User: A glutamate on a helix of the transcriptional regulator MraZ sits against the third heavy-chain loop of this antibody Fv.

The target is: MFQGTSVLAMDAKGRTAVPTRFRETLAQQCGGQLTLVKSPEGCLKLYPQPIWLELRARLLALPQDAAAWRRFLLGSAQDVELDSAGRFLIAPELRSFAKLQRDLKFMGVGSHFELWDAQVHADHEAATMASAMPASIAELNF

The starting design is: VH: QVQLVQSGAEVKKPGASVKVSCKAFGYKITDLVIHWVRQAPGQGLEWVGWIDSFTGKTNYAQKFQGRVTMTRDTSISTAYMELSRLRSDDTAVYYCARMPLLTPLEGIWGQGTMVTVSS VL: DIQMTQSPSSVSASVGDRVTIACRASESIYGYLNWYQQRPGKAPQLLIYAASNLESGVPSRFSGSGSGTDFTLTINSLQPEDFATYYCQQAFNFPLTFGGGTKLEIK

How do they meet?

Reply: All structures and binding effects here come from a computer model's assessment of the interface, not from measurement. Numbering runs sequentially along each chain, without an antibody scheme.

That glutamate, target Glu54, hydrogen-bonds to the backbone of heavy Leu101, Leu102 and Thr103 in CDR-H3. Heavy Val33 and Trp50 rest on target Leu53, while heavy Asp52 and Lys57 form salt bridges with target Arg56 and Asp79, respectively. The light chain covers target Thr25, Gln28, Gln29, Pro50 and Ile51. Each step is compared with the incumbent, the best design so far.

User: What does heavy p.Pro100Arg do?

Reply: This CDR-H3 proline only grazes target Glu54. The change is predicted to weaken binding, and no reliable pose emerges. Proline may help shape the loop, which could matter more than placing a positive charge near the glutamate.

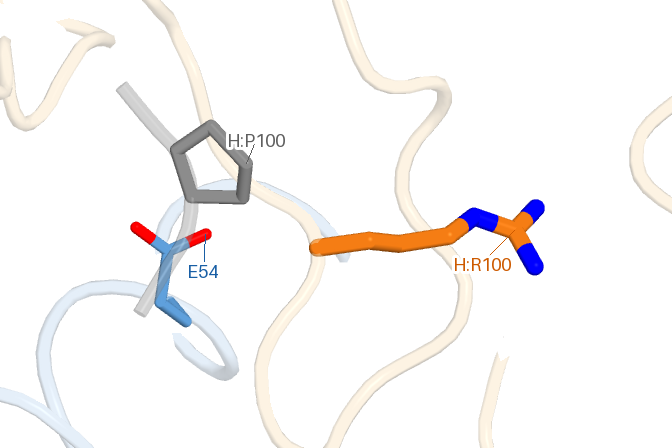
Heavy p.Pro100Arg beside target Glu54, with the old side chain gray, the new one orange and target residues blue. Here and below, any dashes link polar atoms that lie close in one sampled model; a bond that most other predictions lack is treated as absent in the text.

User: And heavy p.Glu106Lys?

Reply: Heavy Glu106, further along CDR-H3, has no lasting contact with MraZ. With the charge reversed, the modelled interaction gets weaker. The variant's placement is uncertain, and the contacts do not explain the loss.

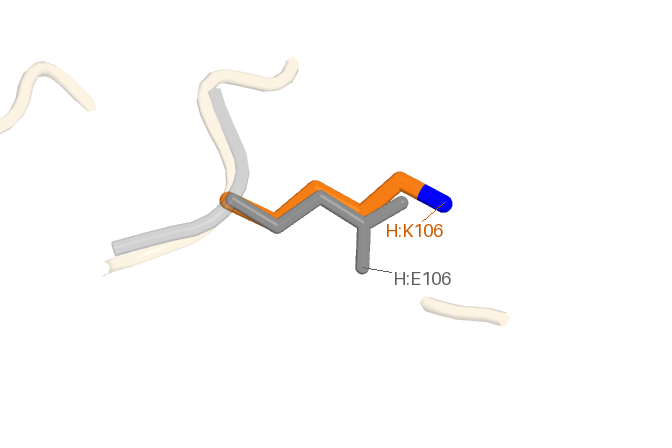
Heavy p.Glu106Lys, with no target residue near enough to draw.

User: How does heavy p.Val33Lys fare?

Reply: The valine, in CDR-H1, lies against target Leu53. Lysine is predicted to destabilize the complex. Its contacts cannot be assigned with confidence, but a long, charged side chain probably suits that hydrophobic spot poorly.

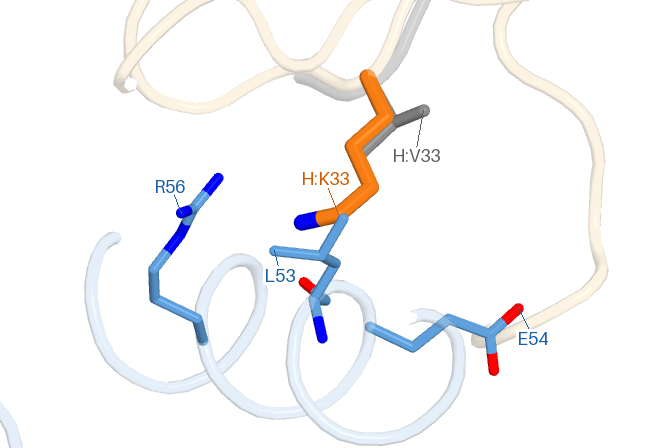
Heavy p.Val33Lys overlaid on the incumbent's pose, with target Leu53, Glu54 and Arg56.

User: What about light p.Tyr30Leu?

Reply: Light Tyr30, in CDR-L1, just brushes target Met1. Leucine is predicted to weaken binding and leaves the pose unsettled. Hydrophobic bulk alone seems not to replace the tyrosine.

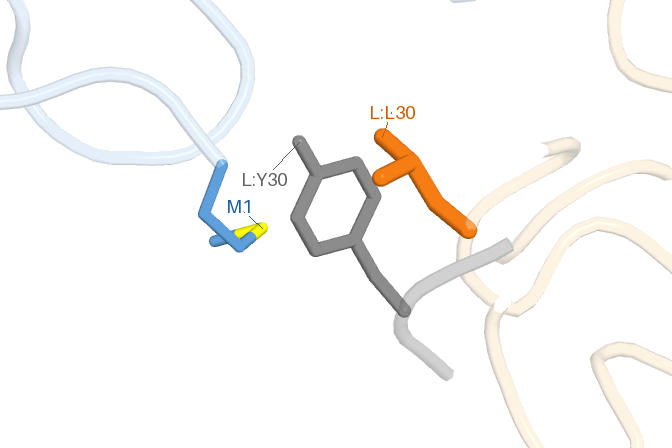
Light p.Tyr30Leu beside target Met1.

User: And light p.Tyr30His, at the same position?

Reply: This replaces the same glancing contact with target Met1. The modelled interaction gets weaker here too, with no dependable pose. Histidine is aromatic and polar, so tyrosine's larger ring or the reach of its hydroxyl may be what counts.

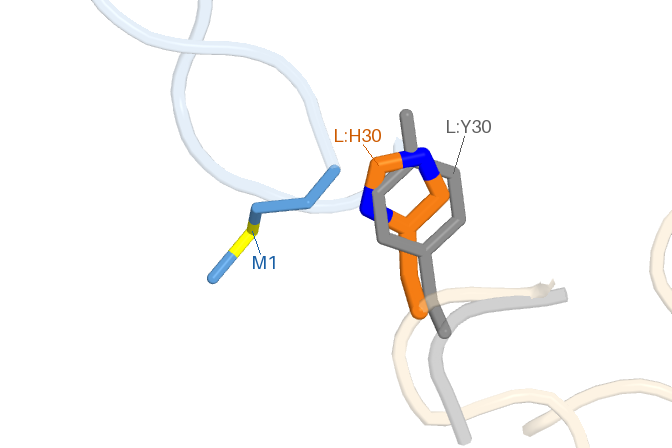
Light p.Tyr30His beside target Met1.

User: What happens with heavy p.Leu101Val?

Reply: The CDR-H3 leucine presses against target Pro50 and Glu54, and its backbone hydrogen-bonds to that glutamate. Valine is predicted to strengthen binding, so this variant becomes the incumbent.

The backbone bond survives, although the side-chain packing drops away in this model. Elsewhere, heavy Leu102 now meets target Ile51, and light Phe92 meets target Gln28. The shorter, beta-branched residue may let neighbouring parts of the antibody settle closer.

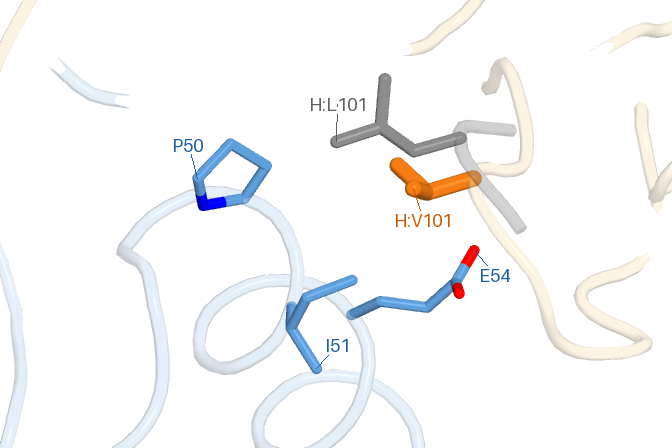
Heavy p.Leu101Val with target Pro50, Ile51 and Glu54.

User: How about heavy p.Phe54Ser?

Reply: This CDR-H2 ring lies across target Arg56 and Leu60. Serine is predicted to destabilize the complex severely, and the model finds no trustworthy arrangement. A small hydroxyl side chain presumably cannot cover the leucine and the arginine's long stem as a broad ring does.

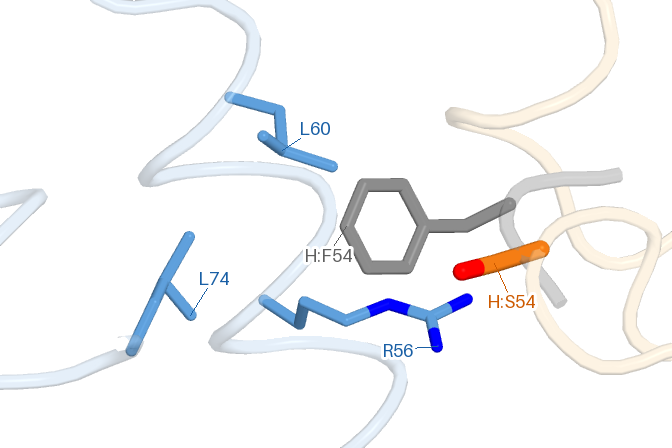
Heavy p.Phe54Ser with target Arg56, Leu60 and Leu74.

User: What follows from light p.Tyr32Pro?

Reply: In the incumbent, this CDR-L1 tyrosine touches target Met1 and Ile51. The modelled interaction gets much weaker, and the pose is uncertain. Proline removes the aromatic ring and a backbone hydrogen-bond donor while constraining the loop, so lost packing or distortion could be responsible.

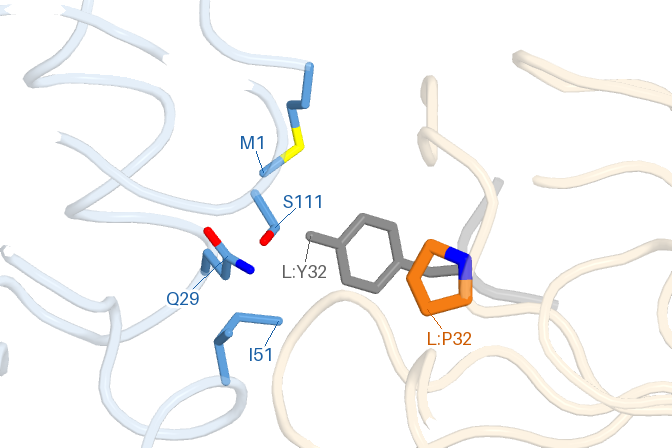
Light p.Tyr32Pro overlaid on the incumbent's pose, with target Met1, Gln29, Ile51 and Ser111.

User: And light p.Tyr30Ser?

Reply: Light Tyr30 now rests on target Met1 and Thr25. Serine is predicted to weaken binding greatly, with no clear placement on MraZ. It keeps a hydroxyl but has little reach. Together with leucine and histidine, it suggests that the position needs tyrosine's combination of a large ring and a polar tip.

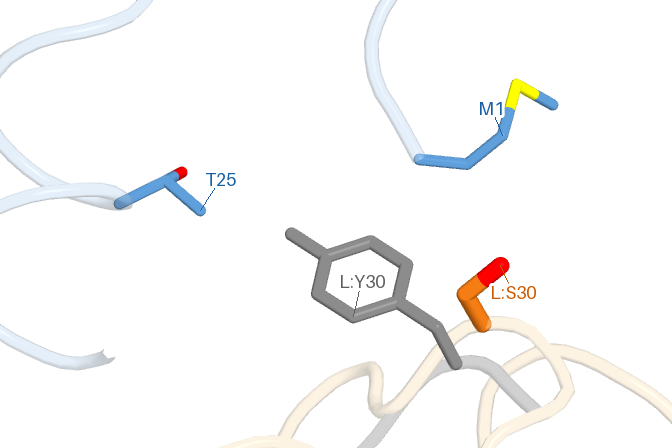
Light p.Tyr30Ser with target Met1 and Thr25.

User: What does light p.Tyr32Met do?

Reply: It replaces the tyrosine lying against target Met1 and Ile51. Predicted binding is essentially unchanged, and the incumbent stays. Methionine keeps the contact with target Met1 but not Ile51. The ring therefore looks dispensable, which suggests that proline's cost comes from its backbone constraint or short reach.

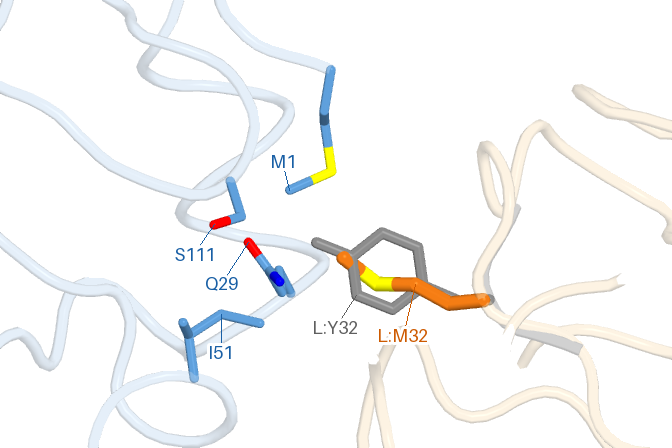
Light p.Tyr32Met with target Met1, Gln29, Ile51 and Ser111.

User: How does heavy p.Leu105Lys compare?

Reply: This CDR-H3 leucine nestles against target Glu54 and Arg58. With lysine, the modelled interaction gets far weaker and yields no reliable pose. Although lysine could pair with the glutamate, it would also approach the positive arginine. Leucine probably fits because it packs against the carbon portions of both.

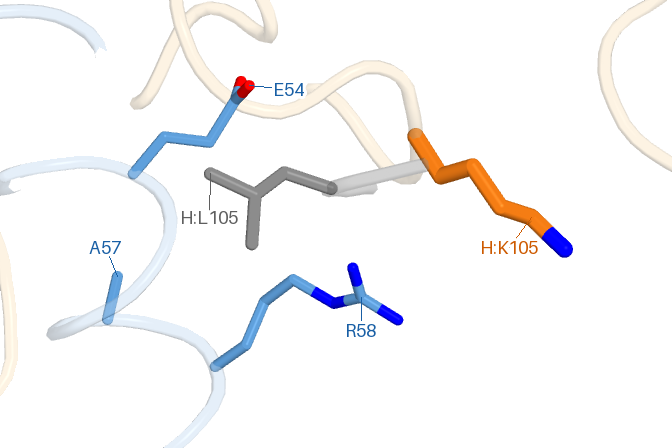
Heavy p.Leu105Lys overlaid on the incumbent's pose, with target Glu54, Ala57 and Arg58.

User: What about heavy p.Thr103Gly?

Reply: The CDR-H3 threonine hydrogen-bonds to target Glu54 through both backbone and side chain, and leans on Glu54 and Arg58. Glycine is predicted to strengthen binding greatly, and it joins heavy Val101 in the incumbent.

Its backbone bonds to target Glu54 and Arg58, and the backbone of heavy Pro104 also bonds to that arginine. Heavy Lys57 gains a hydrogen bond to target Gln33, while light Phe92 loses touch with target Gln28. Removing the side chain likely lets the loop bend closer to the helix and present its backbone to the charged groups.

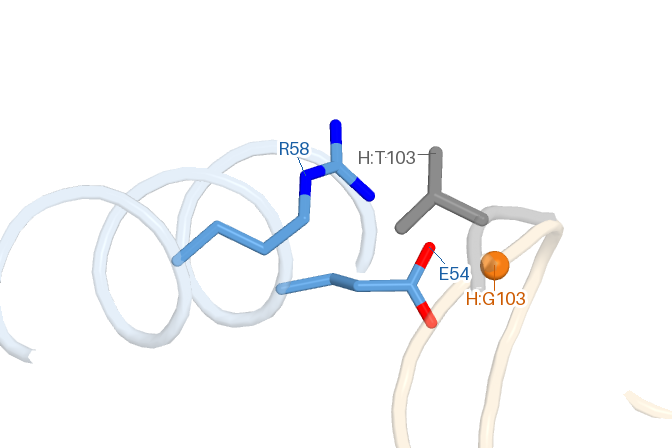
Heavy p.Thr103Gly with target Glu54 and Arg58.

User: What happens with heavy p.Trp50Gln?

Reply: The tryptophan, in CDR-H2, covers target Leu53. This step is predicted to destabilize the complex sharply. Glutamine makes no persistent contact, and heavy Leu105 also comes away from target Glu54. The large indole may both bury the target's leucine and support the seating of CDR-H3.

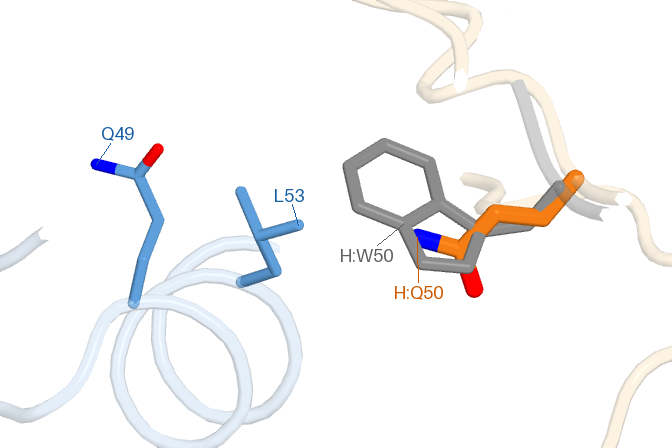
Heavy p.Trp50Gln with target Gln49 and Leu53.

User: And heavy p.Gly103His?

Reply: Glycine reaches target Glu54 and Arg58 through backbone hydrogen bonds. Histidine is predicted to weaken binding, so glycine stays.

Histidine keeps the backbone bond to target Glu54, adds a side-chain bond to it and lies against Glu54 and Leu55, but loses the bond to Arg58. Light Phe92 and Asn93 gain contacts with target Gln28, while the hydrogen bonds from heavy Lys57 to target Gln33 and from light Tyr32 to target Gln29 disappear. As with threonine, a side chain here seems to make local contacts at the expense of the overall fit.

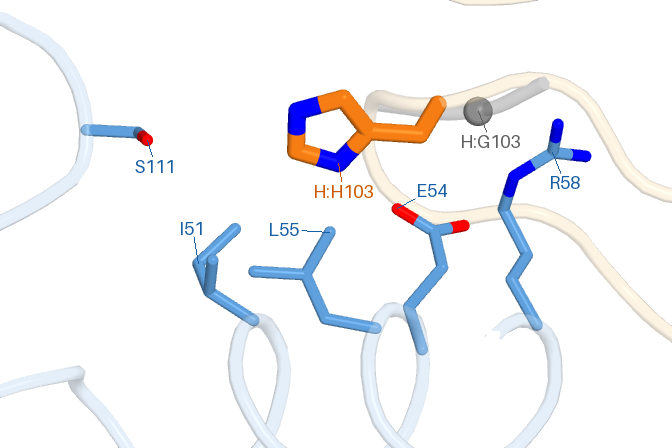
Heavy p.Gly103His with target Ile51, Glu54, Leu55, Arg58 and Ser111.

User: How does heavy p.Lys57Ala fare?

Reply: This CDR-H2 lysine hydrogen-bonds to target Gln33. The modelled interaction gets much weaker with alanine, and the antibody cannot be placed with confidence. Losing the long side chain and its amino group is the likely cause.

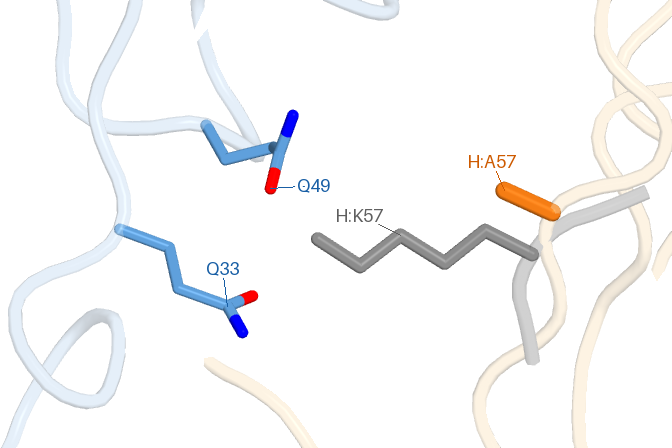
Heavy p.Lys57Ala with target Gln33 and Gln49.

User: And heavy p.Lys57His?

Reply: The starting point is again lysine's bond to target Gln33. Histidine is also predicted to destabilize the complex severely, leaving the pose unresolved. It can form hydrogen bonds but is shorter and mostly neutral, so lysine's reach, charge or both appear to matter.

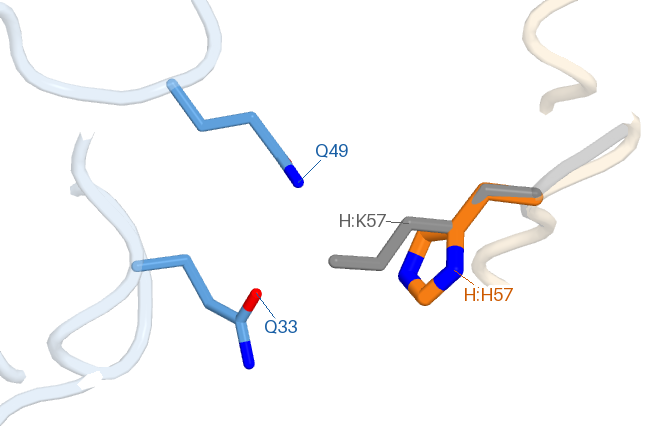
Heavy p.Lys57His overlaid on the incumbent's pose, with target Gln33 and Gln49.

User: What does light p.Asn93Ser do?

Reply: The asparagine, in CDR-L3, only skims target Gln28 and Gln29. Serine is predicted to stabilize the complex and is carried forward. It sits against target Gln28, and light Phe92 regains its contact there. The smaller side chain may let the loop approach the helix more closely.

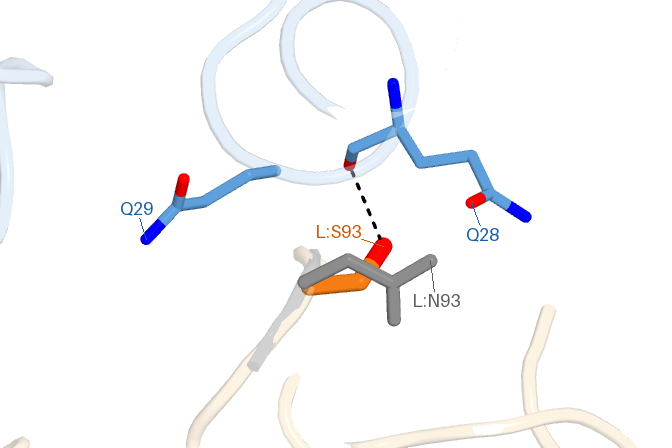
Light p.Asn93Ser with target Gln28 and Gln29.

User: Which design is best overall?

Reply: It carries heavy p.Leu101Val + heavy p.Thr103Gly + light p.Asn93Ser. Its modelled interaction is far stronger than the starting design's, and its interface is predicted with confidence.

Its sequence is: VH: QVQLVQSGAEVKKPGASVKVSCKAFGYKITDLVIHWVRQAPGQGLEWVGWIDSFTGKTNYAQKFQGRVTMTRDTSISTAYMELSRLRSDDTAVYYCARMPVLGPLEGIWGQGTMVTVSS VL: DIQMTQSPSSVSASVGDRVTIACRASESIYGYLNWYQQRPGKAPQLLIYAASNLESGVPSRFSGSGSGTDFTLTINSLQPEDFATYYCQQAFSFPLTFGGGTKLEIK

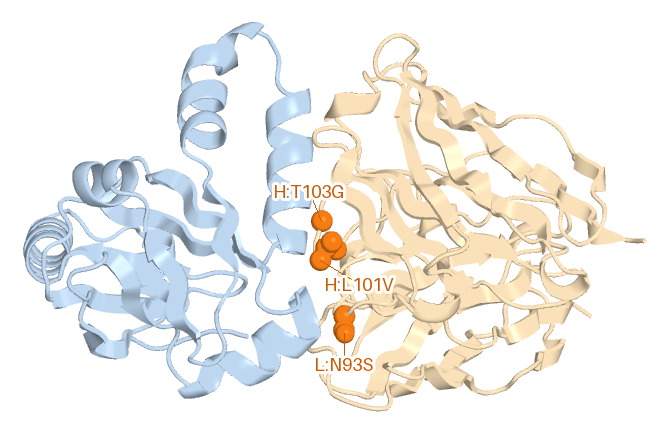
The whole final complex, with the target pale blue, the binder pale orange and the side chains that differ from the start as orange spheres.

User: What does MraZ want from a binder?

Reply: The predictions favor a CDR-H3 that holds target Glu54 with its backbone, using compact valine at heavy 101 and glycine at heavy 103. Heavy Leu102 and Leu105 add nonpolar packing on target Ile51 and Glu54, respectively.

Along the same helix, they favor hydrophobic cover: heavy Val33 and Trp50 on target Leu53, and heavy Phe54 on target Arg56 and Leu60. Heavy Lys57 supplies a long donor to target Gln33. Heavy Asp52 pairs with target Arg56, though no step tests it.

On the light chain, they favor Tyr30 against target Met1 and Thr25, and a small Ser93 beside Phe92 at target Gln28. Light position 32 accepts tyrosine or methionine, but not proline.

The predictions argue against trading the contacting aromatics for smaller polar residues, shortening heavy Lys57, or putting threonine or histidine at heavy 103. They also disfavor the positive residues tried at heavy 33, 100, 105 and 106, even though the site centres on a glutamate.